The target was the SMI1-KNR4 cell-wall protein from Lentzea.

Target sequence: MDLVDTWRALLGDVGKPAPQVDWAAVEAELGTALPADYRVLAENYPGLDIGQFLSVFHPVSSGPDEFSLREFAEQTLGNLRKLREDVPGLIPHPLHPEPGGVLPWGVTDNNDFLCWLRKGEPDEWPVVVTSVHEWWVHEGNMQSFLVGVLKREIVCPLFPDDFPDEDVVVESV

Starting nanobody, numbered sequentially along the chain: QVQLVESGGGLVQPGRSLRLSCAASGYYLSFIKIAWYRQAPGKQRELVASIGPRGRTDYADSVKGRFTISRDNGKNTVYLQMNSLKPEDTAVYYCNVDDTDYWGQGTQVTVSS

Here is the predicted structure of the unmutated complex.
């Protein structure tokens, strides 16, 4: 299946259209190109709340009280930089825009952060999940991570045993 | 580690209101699950209310309908509005991220005639 078909099979219909995305502007503001699997997701879906637990940020905010991908990533990176400064050795990866740095794209209701690890070309970036005190790498792209987790084909050790529910609900933001 | 500072406590009569504040210096609270807890003398610390990254709130049964948790992203502050206060609400109130072992001094709320 292609990227769109895989997303549609995984996420279903969330009842809201995706906002239009100016990718040149988004990527210029972030200072990096983004992976094709994420771009296809954002072109077909708004921001997502998966199982009332895992949030995926969209490049375009859904309203004045919602964060865009850029706003979320910048604030999360700012917090990670402060923690790195305060506790040497706590953060084992560079932080975007540093070369090879992590770039946040999601968060859980347990304050786990989901990031791209920007090693190699954007389509090859693995996913990193962190509670800051624990760091775990999925050796695959964002789509393979979400497919694997939501179909219970991979186990992210930071996530609770009851996520995802058998009938996980995907909602728009 | 993240330091959160609680304020707004005080001594009030039953039936009155207080608004507690939770703030951090140099750390954004806007998309983080934040929770309020309370601890009365000789009792275990209990969860009072939480607000998630997308604004979803949860409340302990004992405070539902009386307490409201909210977040002001512009002020980087989480609030607990406590209405219709009862003597049973007397406790030290704390805010925390992820129910970690790092706890501030809290803010005392005392409800007494």
């Amino acid at each position: 299946m292609d990227l769109v078909d895989t997303w549609r099979a995984l996420l279903g219909d969330v009842g809201k259209p995706a906002p239009q995305v100016d990718w040149a502007a988004v990527e210029a503001e972030l200072g990096t190109a983004l992976p094709a699997d994420y771009r296809v997701l954002a072109e077909n879906y708004p921001g997502l709340d998966i199982g009332q637990f895992l949030s995926v940020f969209h490049p375009v905010s859904s309203g004045p009280d919602e964060f865009s991908l850029r706003e979320f990533a910048e604030q999360t990176l700012g917090n990670l930089r402060k923690l790195r400064e305060d506790v040497p050795g706590l953060i084992p990866h560079p932080l975007h825009p540093e070369p090879g740095g992590v770039l946040p794209w999601g968060v859980t209701d347990n304050n786990d952060f989901l990031c791209w690890l920007r090693k190699g070309e954007p389509d090859e970036w693995p996913v990193v999940v962190t509670s800051v005190h624990e760091w775990w790498v999925h050796e695959g792209n964002m789509q393979s991570f979400l497919v694997g987790v939501l179909k219970r084909e991979i186990v992210c050790p930071l996530f609770p045993d009851d996520f995802p529910d058998e009938d996980v609900v995907v909602e728009s933001v | 580690q993240v330091q959160l500072v609680e304020s707004g406590g005080g001594l009030v009569q039953p039936g009155r209101s207080l608004r507690l504040s939770c703030a951090a210096s140099g750390y954004y609270l806007s998309f983080i699950k934040i929770a309020w807890y309370r601890q009365a003398p000789g009792k275990q610390r209990e969860l009072v209310a939480s607000i998630g990254p997308r604004g979803r709130t949860d409340y302990a049964d004992s405070v539902k309908g009386r307490f409201t948790i909210s977040r002001d992203n512009g002020k980087n502050t989480v609030y607990l509005q406590m209405n219709s206060l009862k003597p049973e609400d007397t406790a030290v109130y704390y805010c925390n991220v992820d129910d970690t072992d790092y706890w501030g001094q809290g803010t005392q709320v005392t409800v007494s005639s």

All structures and binding outcomes here were computed rather than measured, and experiments might disagree with them.

## Mutant 1: K33Q

K33Q, in CDR1, left predicted binding unchanged from the starting design, which remained the baseline. Both lysine and glutamine hydrogen-bonded to target N111 through the backbone, a contact that probably needed no particular side chain.

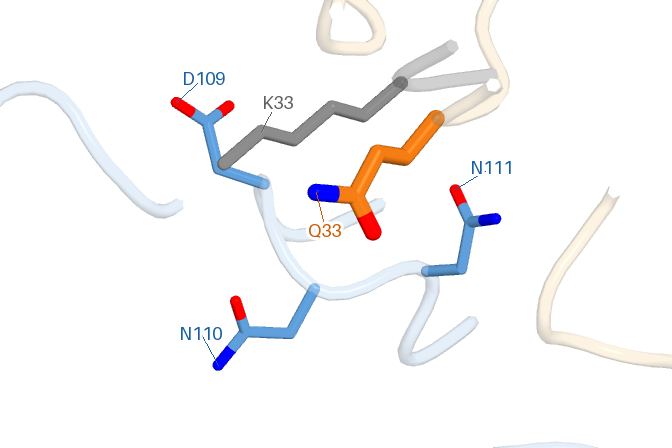
K33Q near target D109, N110 and N111, with the old side chain gray, the new one orange and target residues blue. Only one of the repeated predictions is pictured each time, with dashes for its possible hydrogen bonds; some don't hold up in repeat predictions, and the text doesn't count them.

## Mutant 2: Y28W/R54Q

Y28W/R54Q ranked lower than the baseline. In CDR1, W28 kept the backbone hydrogen bond to target N79 but no longer rested against that residue. In CDR2, Q54 still bonded to target S55 but lost arginine's salt bridge to target E66 and its hydrogen bonds to the target backbone at L48 and V56. Losing the charge was a plausible cost, although the edits were not separated.

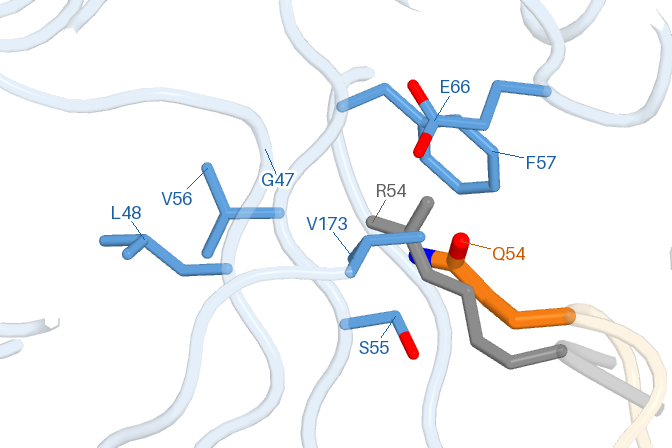
R54Q among target L48, S55, V56, F57, E66 and V173.

## Mutant 3: S30Y/V97L

Predicted binding was greatly reduced by S30Y/V97L. In CDR1, Y30 retained serine's contacts with target F67 and Q75, while position 97 in CDR3 lost its marginal contact with target N111. Binder R54 also parted from target F57 and E66, suggesting that added bulk at either site had shifted the fit.

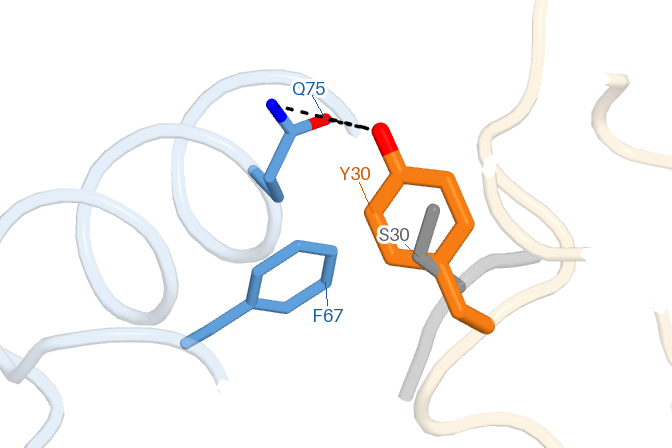
S30Y beside target F67 and Q75.

## Mutant 4: K33R

K33R was a better predicted binder and became the baseline. Arginine kept the backbone bond to target N111 and added a salt bridge to target D109 and a hydrogen bond to that residue's backbone. Its long, charged side chain, rich in hydrogen-bond donors, probably reached this acidic loop better than lysine or glutamine. Binder D99 also gained a backbone bond to target H133.

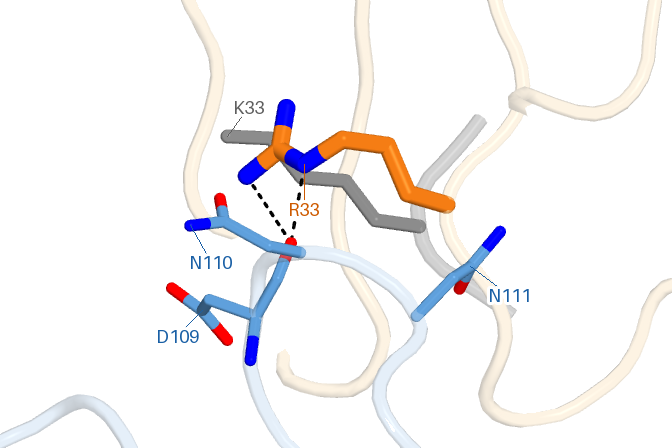
K33R near target D109, N110 and N111.

## Mutant 5: V97M

V97M was expected to be a weaker binder. Valine had only grazed target N111, and methionine found no lasting partner, while binder V2 and D99 lost packing against target K82 and H133, respectively. As the earlier leucine mutant also fared poorly, a compact residue here may have helped shape CDR3.

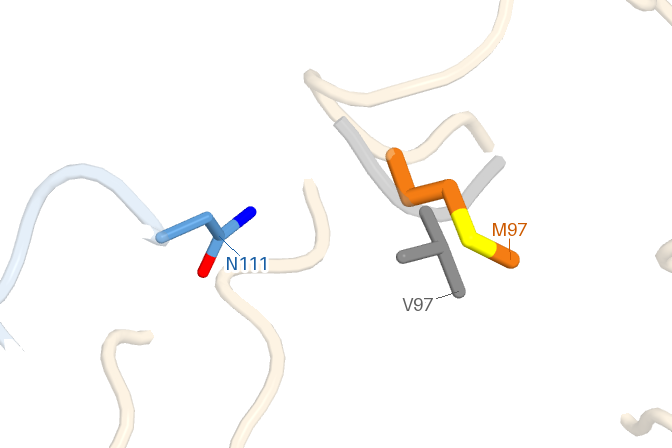
V97M near target N111.

## Mutant 6: S30L

S30L ranked far lower. Leucine still touched target F67, but the backbone hydrogen bond from position 30 to target Q75 disappeared, as did the packing of binder Y102 against target D86. The site seemed poorly suited to a large hydrophobic side chain.

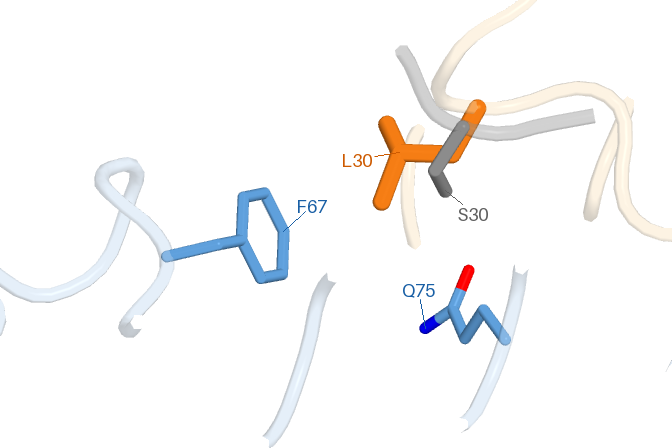
S30L beside target F67 and Q75.

## Mutant 7: Y102K

Y102K, in CDR3, reduced predicted binding. Tyrosine had lain against target L83 and D86 and hydrogen-bonded to the latter, whereas lysine made no stable contact despite the nearby acid. This helix apparently suited a ring with a polar tip better than a flexible positive charge.

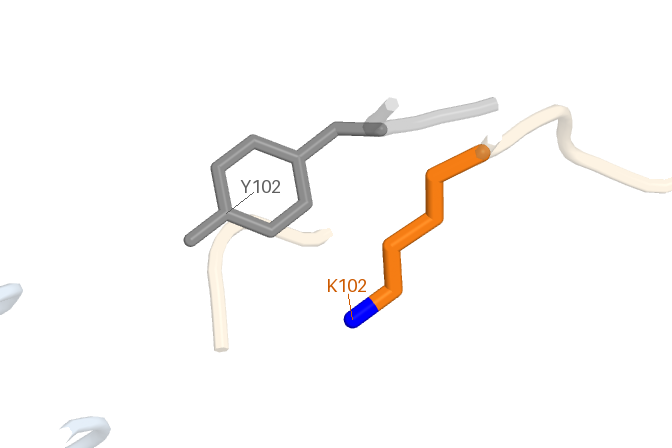
Y102K, with the old binder superimposed on the new pose.

## Mutant 8: S30T/D99N

S30T/D99N ranked level with the baseline and was not kept. T30, small and hydroxyl-bearing like serine, touched target F67 and hydrogen-bonded to target Q75. In CDR3, N99 lost close packing with target H133 but preserved the backbone bond to it, so the negative charge appeared dispensable.

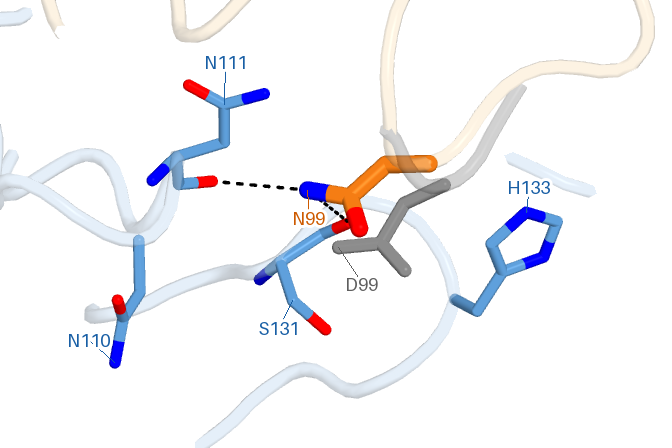
D99N near target N110, N111, S131 and H133.

## Mutant 9: Y28K

With Y28K, predicted binding was unchanged, and the baseline stood. Lysine gave up the ring's packing against target N79 but retained the backbone bond to it and the contact with target Q75. An aromatic side chain therefore seemed unnecessary here.

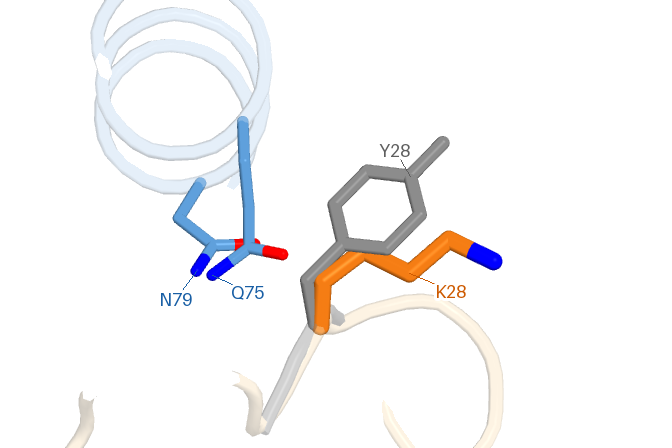
Y28K beside target Q75 and N79.

## Mutant 10: I32V/D98V

I32V/D98V improved predicted binding and joined K33R in the baseline. In CDR1, V32 lost isoleucine's contact with target F113 and only brushed target N79 and N111. In CDR3, V98 remained as peripheral to target N111 as aspartate had been. Elsewhere, binder Y27 gained contact with target K82, and binder S30 and F31 made new contacts with target Q75, but binder R33 lost its salt bridge. These mixed changes did not clearly explain the gain, and neither edit could be credited alone.

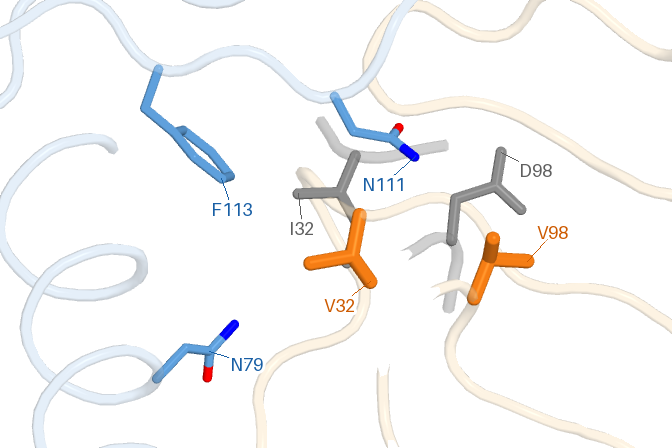
I32V/D98V near target N79, N111 and F113.

## Mutant 11: P53Q/D58N

P53Q/D58N, both in CDR2, gave a poorer predicted binder. Q53 stayed against target V107 but exchanged proline's contact with target N111 for a hydrogen bond to the backbone of target T108. Neighboring binder R54 lost its packing against target V107 and T108. Position 58 had no persistent target contact in either form.

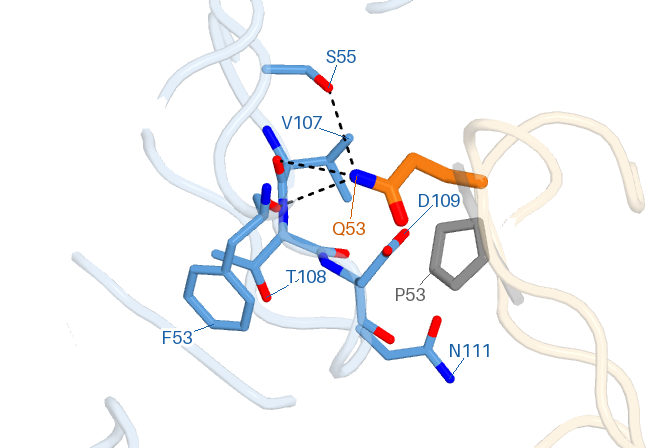
P53Q among target S55, V107, T108, D109 and N111.

## Mutant 12: Y28T/R54Q

Y28T/R54Q was expected to bind more weakly. T28 kept the same contacts as the tolerated lysine. In this baseline, binder R54 formed salt bridges with target D49 and D109, which neutral glutamine could not replace, although it hydrogen-bonded to target F53, S55 and D109. This again suggested a preference for positive charge at position 54, but R54Q was not tested alone.

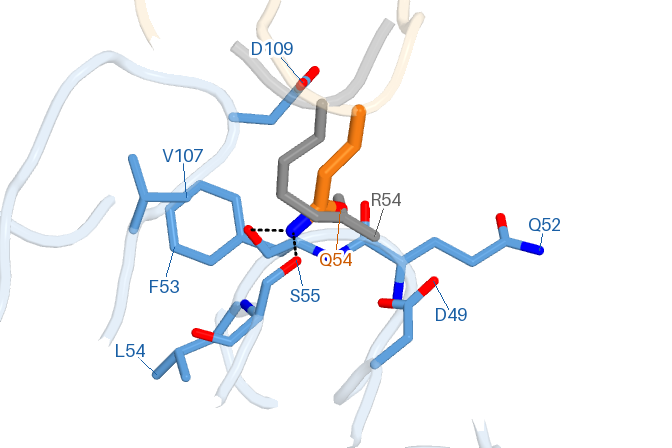
R54Q among target D49, Q52, F53, S55, V107 and D109.

## Mutant 13: G52S/P53Q

G52S/P53Q made no appreciable difference to predicted binding and was not carried forward. Binder S52 touched and hydrogen-bonded to target D109, where glycine had made no lasting contact. Q53 lost proline's contact with target N111 but bonded to target S55 and D109. The added polar contacts brought no net benefit.

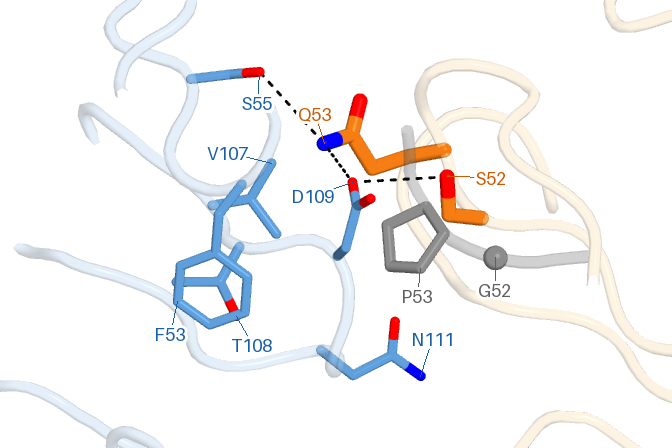
G52S/P53Q among target S55, V107, T108, D109 and N111.

## Mutant 14: P53Q

On its own, P53Q ranked lower. Glutamine retained contact with target V107 and N111 and added a hydrogen bond to the latter, so the contacts did not explain the decline. Proline's rigidity may have supported CDR2, with S52 compensating for its loss in the preceding mutant.

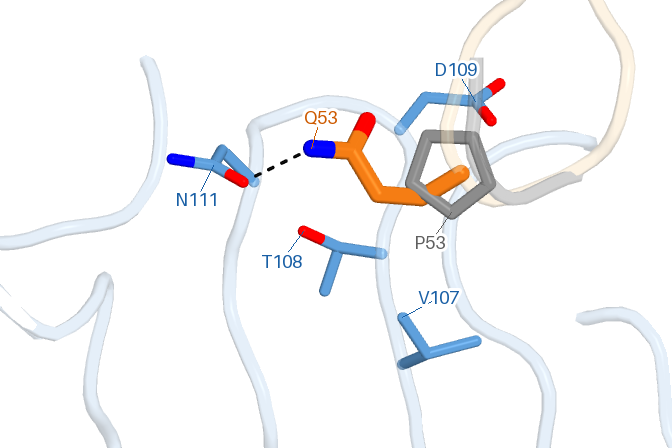
P53Q near target V107, T108, D109 and N111.

## Mutant 15: Y27V/R33Y

Y27V/R33Y, both in CDR1, was a far poorer predicted binder and could not be placed reliably on the target. Binder Y27 had spanned target N79, K82 and L83 along a helix, and binder R33 had bonded to the backbone of target D109. Disruption of either site, or both, could have been responsible.

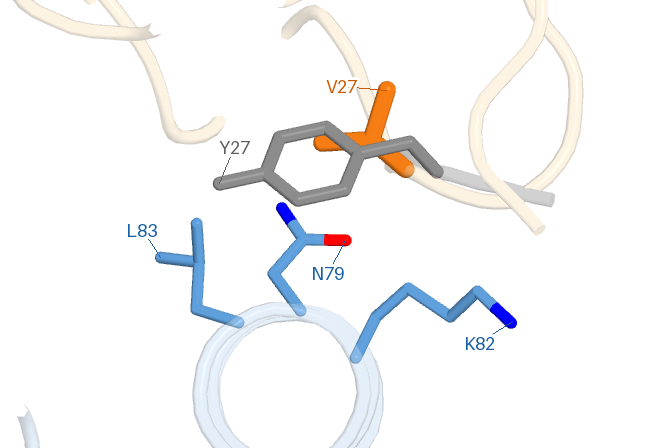
Y27V beside target N79, K82 and L83, with the mutant superimposed on the earlier pose.

## Mutant 16: D58N

D58N alone left predicted binding unchanged and was not retained. Neither side chain engaged the target consistently, which supported P53Q as the source of the decline in P53Q/D58N.

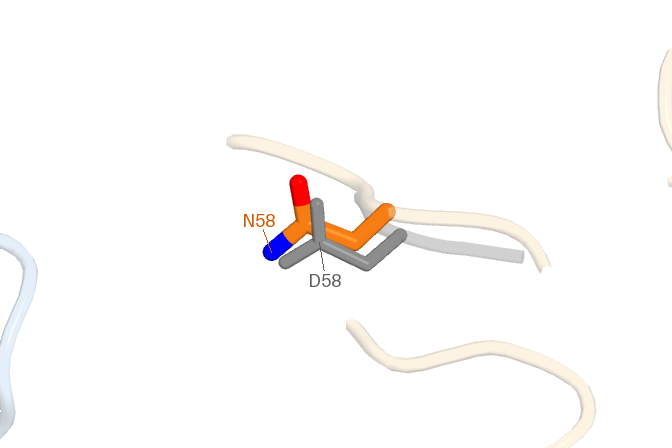
Close-up of D58N in the binder.

## Mutant 17: Y27S/R56K

Y27S/R56K sharply reduced predicted binding, leaving no dependable model of the complex. Serine was probably too small to cover the helix as Y27 had, and lysine replaced a CDR2 arginine that had rested against target D109. Both mutants lacking Y27 thus fared very poorly, implicating the ring, although each carried a second edit.

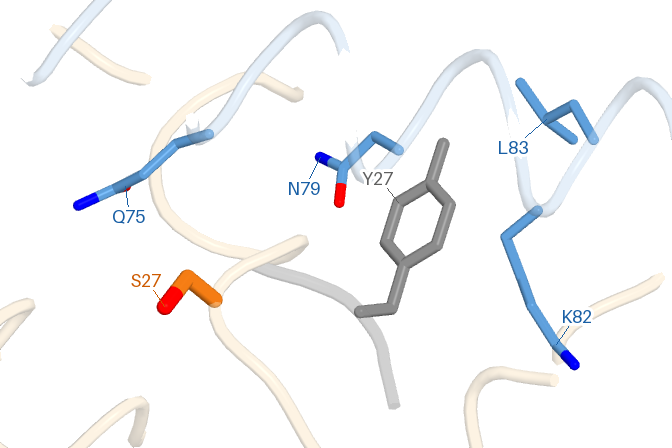
Y27S beside target Q75, N79, K82 and L83, with the mutant superimposed on the earlier pose.

## Final design and target preferences

The best design, K33R/I32V/D98V, ranked far higher than the starting nanobody and had a confidently predicted interface.

Final sequence: QVQLVESGGGLVQPGRSLRLSCAASGYYLSFVRIAWYRQAPGKQRELVASIGPRGRTDYADSVKGRFTISRDNGKNTVYLQMNSLKPEDTAVYYCNVVDTDYWGQGTQVTVSS

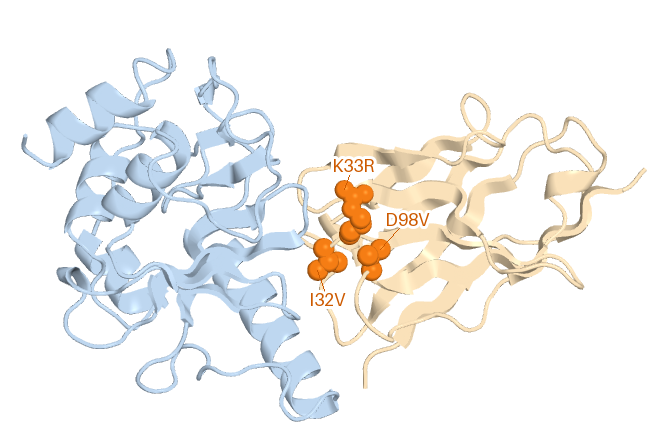
The final complex, with the target pale blue, the binder pale orange and the K33R/I32V/D98V side chains as orange spheres.

The predictions favored aromatic coverage of the target's helical surface: binder Y27 against target N79, K82 and L83, binder Y102 against target L83 and D86, and the unedited binder F31 among target F57, F67, F72 and Q75. Binder position 30 suited a small hydroxyl-bearing residue facing target Q75. Around target D49 and D109, the predictions favored arginine at binder position 33 and probably 54, with binder P53 against target V107 and N111. Valines at binder positions 32 and 98 were favored as a pair, while positions 28, 58 and 99 tolerated some change.

The predictions argued against bulk at binder positions 30 and 97, lysine at 102, and glutamine at 53 without S52. On the less direct evidence of paired edits, they also discouraged shrinking binder Y27 or neutralizing binder R54.